Designing a minibinder against a Pseudomonadota toxin

The target is a toxin from Pseudomonadota, or possibly one domain of it. The site is mostly helical, with a hydrophobic patch bordered by charged, largely acidic side chains.

Target sequence: MRDIHHSQAAKSDLVDIWVETDRQWGEAQADRYLDDIDRALKGLIANPQMGSDCSDLLQGARKLITGRHLVFYEVDPDRIFVIRVLHQSMDVPRHLRSS

The starting minibinder has 84 residues: DDEDEEILERLLEIFQKKAKKKGNPEAARRQLKRARRLAKILFGGDKFGDDDPEGFVKYLRKPRKKVKKFRKGFERFIERAEKQ

Co-folded model of the target and the binder:
């Protein structure tokens, strides 16, 4: 069974998301929002194809929309590897390349 | 390892600062729980989750050059959170 693994950049993305959500809406909302993201990612274990193919942006990658963010991931034989978690308003090609 | 330490150091800094701002044991305990929860999301539930709270504490107590200073500060933070 696959597990969820986050890249270093994705871990930093998730911390940034918690911090910004806390700044705007408080700790309780930040906790809830991160829990929602985590729940959506765990759904990929049962259904890795839930996201859409985005190989034109990053070869082999898939994209999942959760809340206000896009999760970029790839499906390996033994894991779901989360590459980045970027806000849907960001310049995705630029941020994806800087990881 | 070193990258994991950097993320954990960032979590500790965030939540220690929040706990110190409130200045009471209940606030420290809430921030410790929050730090554990976020670490569980980032690094996996089996190592840092509710089913193994020792995993998070064990990781902090491992002898490491880079985290020795933060470990002492965080151990005081844990002690404050656990004493009422």

Binder helices 1 and 2 lie across the patch formed by target Leu14, Val15, Trp18, Val19 and Leu34. All structures and binding effects described here are computed, not measured. Each variant is made from and compared with the reference, the best design so far, which at first is the starting design.

What happens on changing leucine 42 to isoleucine, where binder helix 2 rests against target Lys11 and Leu14? Predicted binding stays about the same. Isoleucine reaches both partners, suggesting that either branching pattern fits.

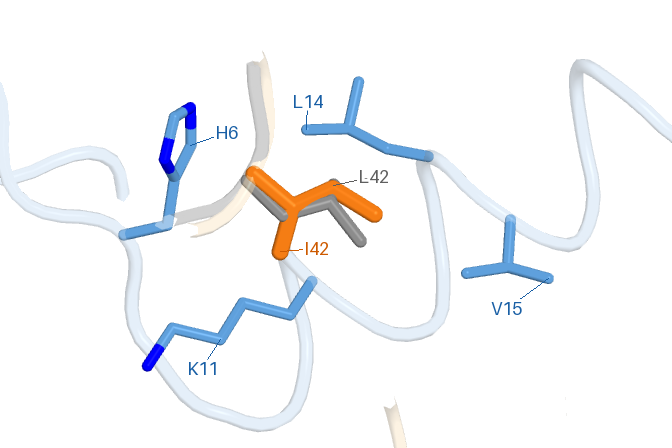
Leucine 42 to isoleucine, with the old side chain gray, the new one orange, and target His6, Lys11, Leu14 and Val15 blue. Each close-up shows one of several predicted models, with close polar atoms joined by dashes; a bond that most other predictions lack is treated as absent in the text.

Binder Gln31, in helix 2, hydrogen bonds to target Glu27, so what follows from glutamine 31 to leucine? The modelled interface holds steady. Leucine only grazes Glu27, but binder Lys22 gains a salt bridge to it, which may offset the lost bond.

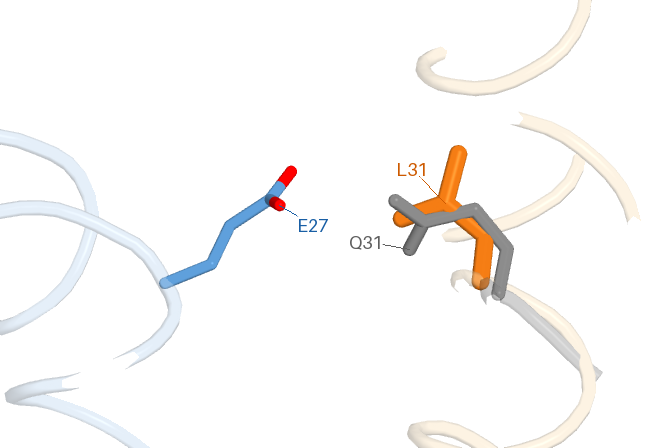
Glutamine 31 to leucine, beside target Glu27.

In helix 1, binder Lys18 lies against target Trp18 and forms salt bridges with Asp22 and Glu27, while in helix 2, Leu38 touches target Trp18 and Leu34. How does lysine 18 to asparagine fare together with leucine 38 to methionine? Little change in binding is predicted. Asn18 retains only a hydrogen bond to Glu27, while Met38 adds target Val15 to the leucine's partners. Extra packing might balance the lost charge pairs, though neither mutation is tested alone.

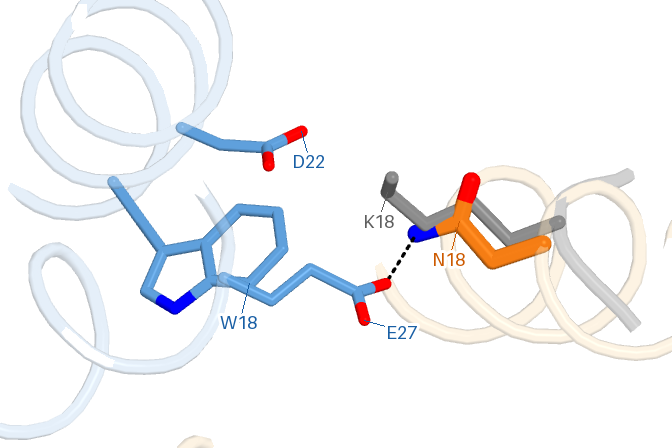
Lysine 18 to asparagine, with target Trp18, Asp22 and Glu27.

Binder Arg34, in helix 2, leans on target Trp18 and pairs with Glu27 and Asp31. What if arginine 34 to threonine accompanies leucine 38 to tryptophan, at the contact with target Trp18 and Leu34? This variant is predicted to weaken binding greatly. Thr34 touches Trp18 and hydrogen bonds to Asp31, but the arginine's salt bridges are gone, although binder Arg37 picks up Asp31. Trp38 additionally reaches target Leu14 and Val15. Lost charge pairing, crowding by the large ring, or both may outweigh the added contacts.

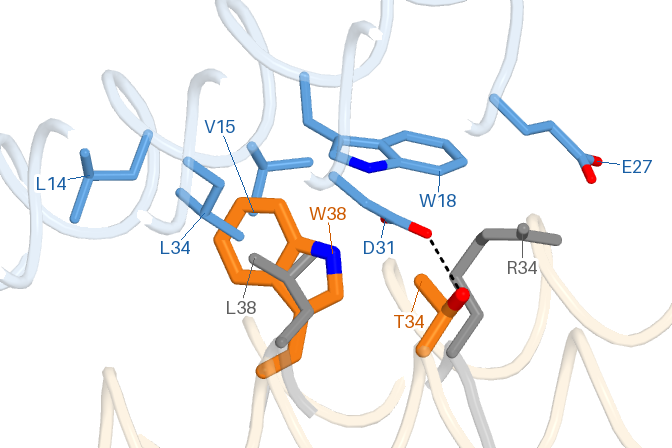
Leucine 38 to tryptophan and arginine 34 to threonine, with target Leu14, Val15, Trp18, Glu27, Asp31 and Leu34.

Does leucine 38 to isoleucine alone matter at that same contact with target Trp18 and Leu34? The modelled interface is about as good as before. Both contacts persist, as seems reasonable for an equally large hydrophobic side chain.

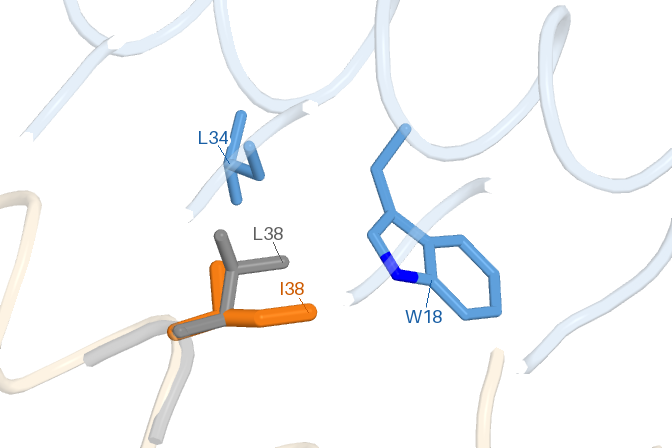
Leucine 38 to isoleucine, with target Trp18 and Leu34.

Early in helix 1, binder Glu3 meets target Gln8 through packing and a backbone hydrogen bond. What does glutamate 3 to serine do? It leaves predicted binding essentially unchanged. Serine still touches Gln8 without the hydrogen bond, so that bond appears dispensable.

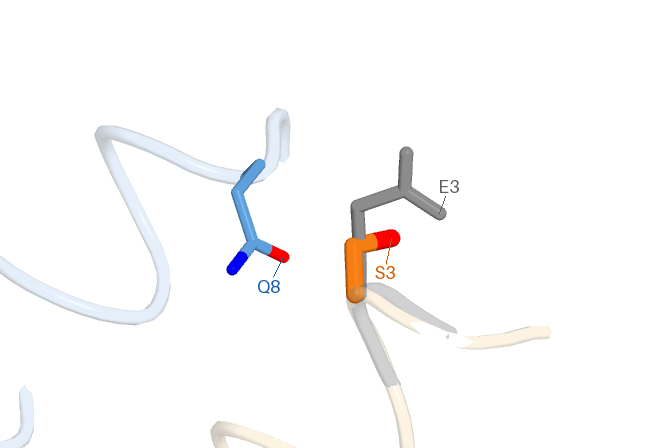
Glutamate 3 to serine, beside target Gln8.

Also in helix 1, binder Asp4 forms a salt bridge with target Lys11, and binder Leu11 touches target Val15. What comes of aspartate 4 to glutamate plus leucine 11 to glycine? The modelled interface deteriorates. Glu4 keeps the bridge, but Gly11 hardly reaches the target, and binder Lys18 and Leu38 lose contact with Trp18 even as Ile14 gains it. Glycine may leave a gap and loosen the helix, though its effect is not isolated.

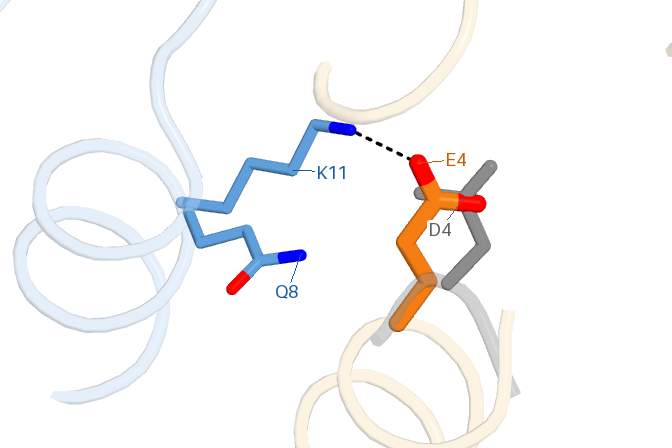
Aspartate 4 to glutamate, with target Gln8 and Lys11.

How does the binder respond to phenylalanine 43 to tyrosine, where helix 2 meets target Lys11? Binding is predicted to be much the same. Tyrosine keeps the contact, probably because the aromatic ring is preserved.

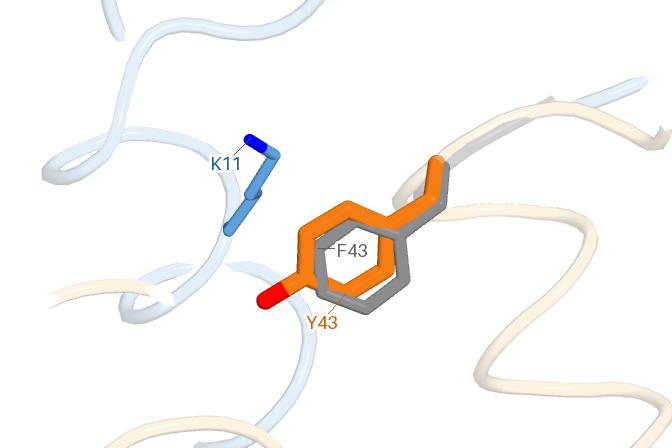
Phenylalanine 43 to tyrosine, beside target Lys11.

Binder Ile41, in helix 2, sits against target Leu34 and Asp38 and makes a backbone hydrogen bond to His6. What results from combining isoleucine 41 to leucine with arginine 34 to threonine, at the contact with target Trp18, Glu27 and Asp31? The pair is predicted to weaken binding. Leu41 keeps its packing but loses the His6 bond, and Thr34 touches only Trp18, with binder Arg37 again taking up Asp31. Both Thr34 variants fall behind, which suggests that the arginine matters, although each carries another mutation.

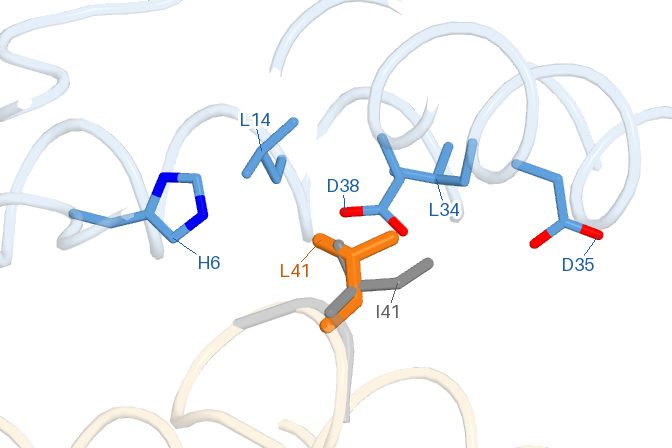
Isoleucine 41 to leucine, with target His6, Leu14, Leu34, Asp35 and Asp38.

Along helix 1, binder Glu6 just brushes target Gln8, while Arg10 touches target Val15 and pairs with Asp16. What is the effect of glutamate 6 to asparagine with arginine 10 to histidine? The modelled interface neither improves nor deteriorates appreciably. Asn6 has no lasting target contact and His10 only skims Val15, so the Asp16 salt bridge seems unnecessary in this variant.

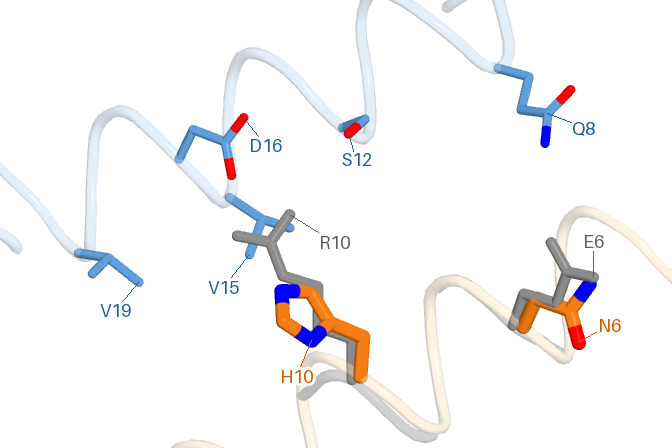
Arginine 10 to histidine and glutamate 6 to asparagine, with target Gln8, Ser12, Val15, Asp16 and Val19.

Binder Ile7, in helix 1, nestles among target Gln8, Lys11 and Ser12. What about isoleucine 7 to lysine, joined by lysine 18 to arginine at the contact with target Trp18, Asp22 and Glu27? Predicted binding remains level with the reference. Lys7 hydrogen bonds to Gln8 and still touches Lys11 and Ser12, while Arg18 keeps the salt bridges but leaves Trp18. Lysine's long carbon chain may stand in for isoleucine, and arginine conserves the charge.

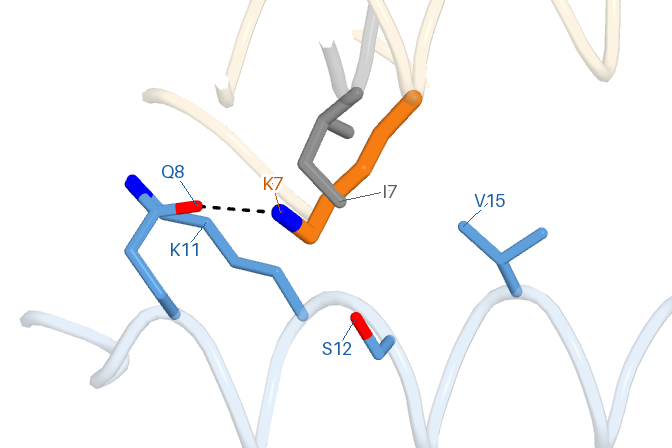
Isoleucine 7 to lysine, with target Gln8, Lys11, Ser12 and Val15.

Does reversing a charge, with glutamate 6 to lysine, matter where helix 1 only brushes target Gln8? Hardly any change in binding is predicted. Lys6 finds no stable partner on the target, which probably explains the tolerance.

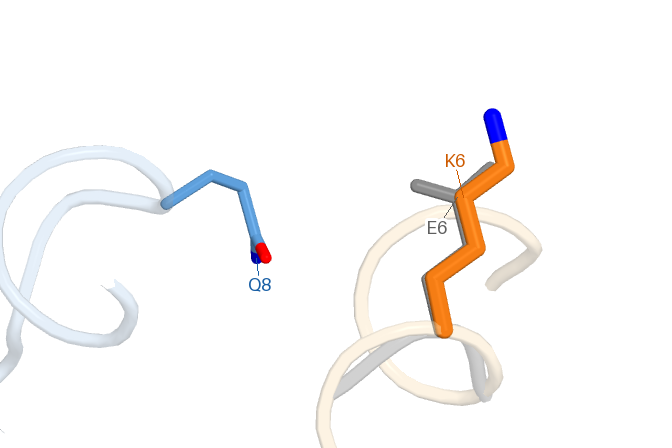
Glutamate 6 to lysine, near target Gln8.

What does proline 25 to valine bring, at a helix 2 position with no persistent target contact? The modelled interface is effectively unchanged. Valine also stays clear of the target, and the starting design remains the reference.

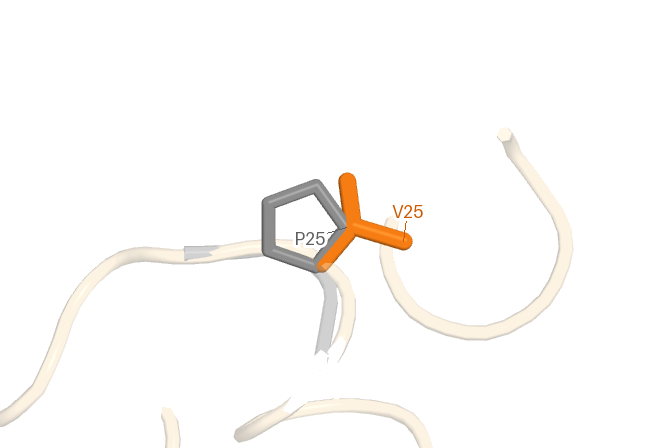
Proline 25 to valine, with no target residue close enough to show.

Binder Leu38 touches target Trp18 and Leu34, whereas Lys83 lies in a loop without steady target contact. How does leucine 38 to valine fare alongside lysine 83 to glutamate? The combination is predicted to strengthen binding, and both mutations pass into the new reference. Val38 touches only Leu34, and Glu83 remains off the interface. These contacts do not explain the gain. A smaller side chain might let the helices settle, or the charge reversal might act within the binder, but neither mutation can be credited alone.

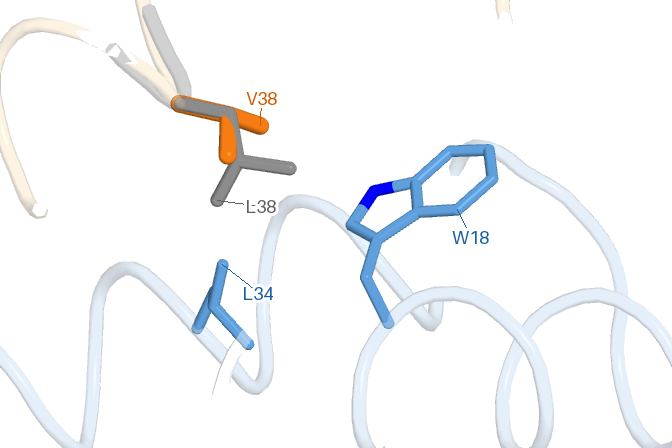
Leucine 38 to valine, with target Trp18 and Leu34.

Binder Arg37, in helix 2, forms a salt bridge with target Asp35. What happens when arginine 37 to tyrosine joins arginine 10 to histidine, at the contact with target Val15 and Asp16? Relative to the reference, the modelled interface deteriorates. Tyr37 rests against Asp35 and hydrogen bonds to it, while His10 scarcely reaches Val15. Since His10 is tolerated in an earlier variant, the likely cost is losing the Arg37 charge, or both salt bridges at once.

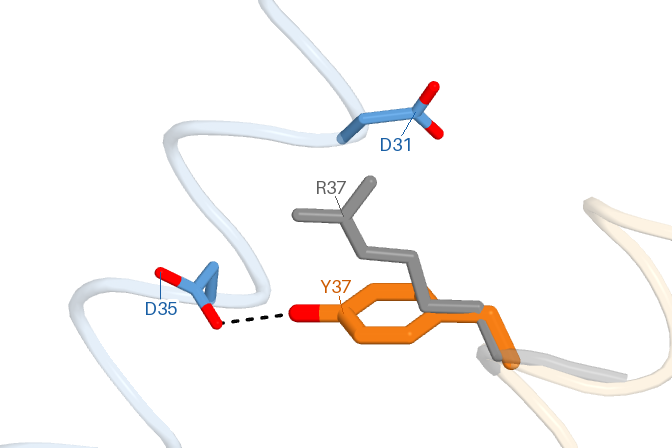
Arginine 37 to tyrosine, with target Asp31 and Asp35.

What follows from valine 67 to asparagine, at a binder loop position with no regular target contact? This mutation is predicted to strengthen binding and is carried forward. Asn67 makes no steady target contact either, so the contacts offer no explanation. An effect on the loop's shape is one possibility.

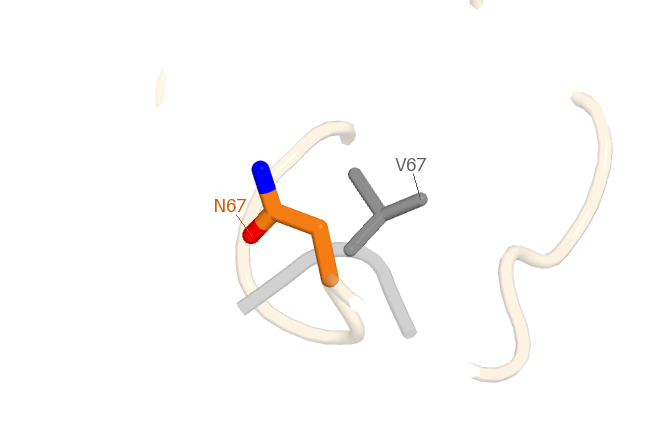
Valine 67 to asparagine, with no target residue close enough to show.

The best design overall combines leucine 38 to valine, lysine 83 to glutamate and valine 67 to asparagine. Its interface is modelled with confidence, and its predicted binding is far better than that of the starting design.

Final sequence: DDEDEEILERLLEIFQKKAKKKGNPEAARRQLKRARRVAKILFGGDKFGDDDPEGFVKYLRKPRKKNKKFRKGFERFIERAEEQ

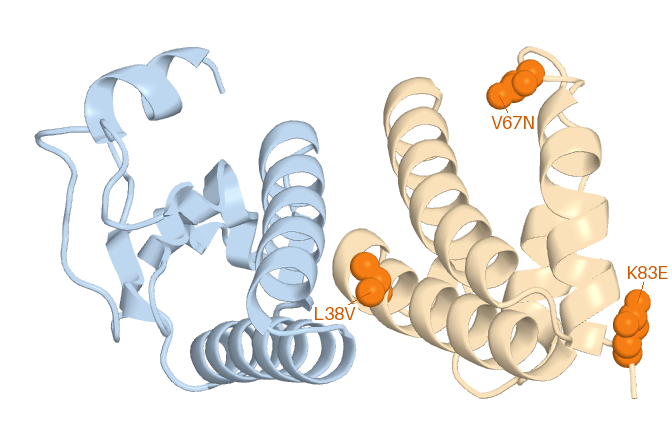
The final complex, with the target pale blue, the binder pale orange and the mutated side chains as orange spheres.

For this target, the predictions favor hydrophobic packing bordered by complementary charges. Binder Ile14 and Phe15 cover target Val19 and Trp18, binder Val38 and Ile41 meet target Leu34, and binder Leu42 meets target Leu14. Position 38 suits a modest hydrophobic side chain, while 42 and 43 accept close relatives. Arginine appears preferable at binder positions 34 and 37, facing target Glu27, Asp31 and Asp35, whereas positions 3, 6, 7, 10, 18 and 31 seem more forgiving. Away from the interface, the predictions favor Asn67, and Glu83 in company with Val38. They argue against removing the charge at 34 or 37, placing tryptophan at 38 or putting glycine at 11, with the caution that each of these warnings comes from variants carrying paired mutations.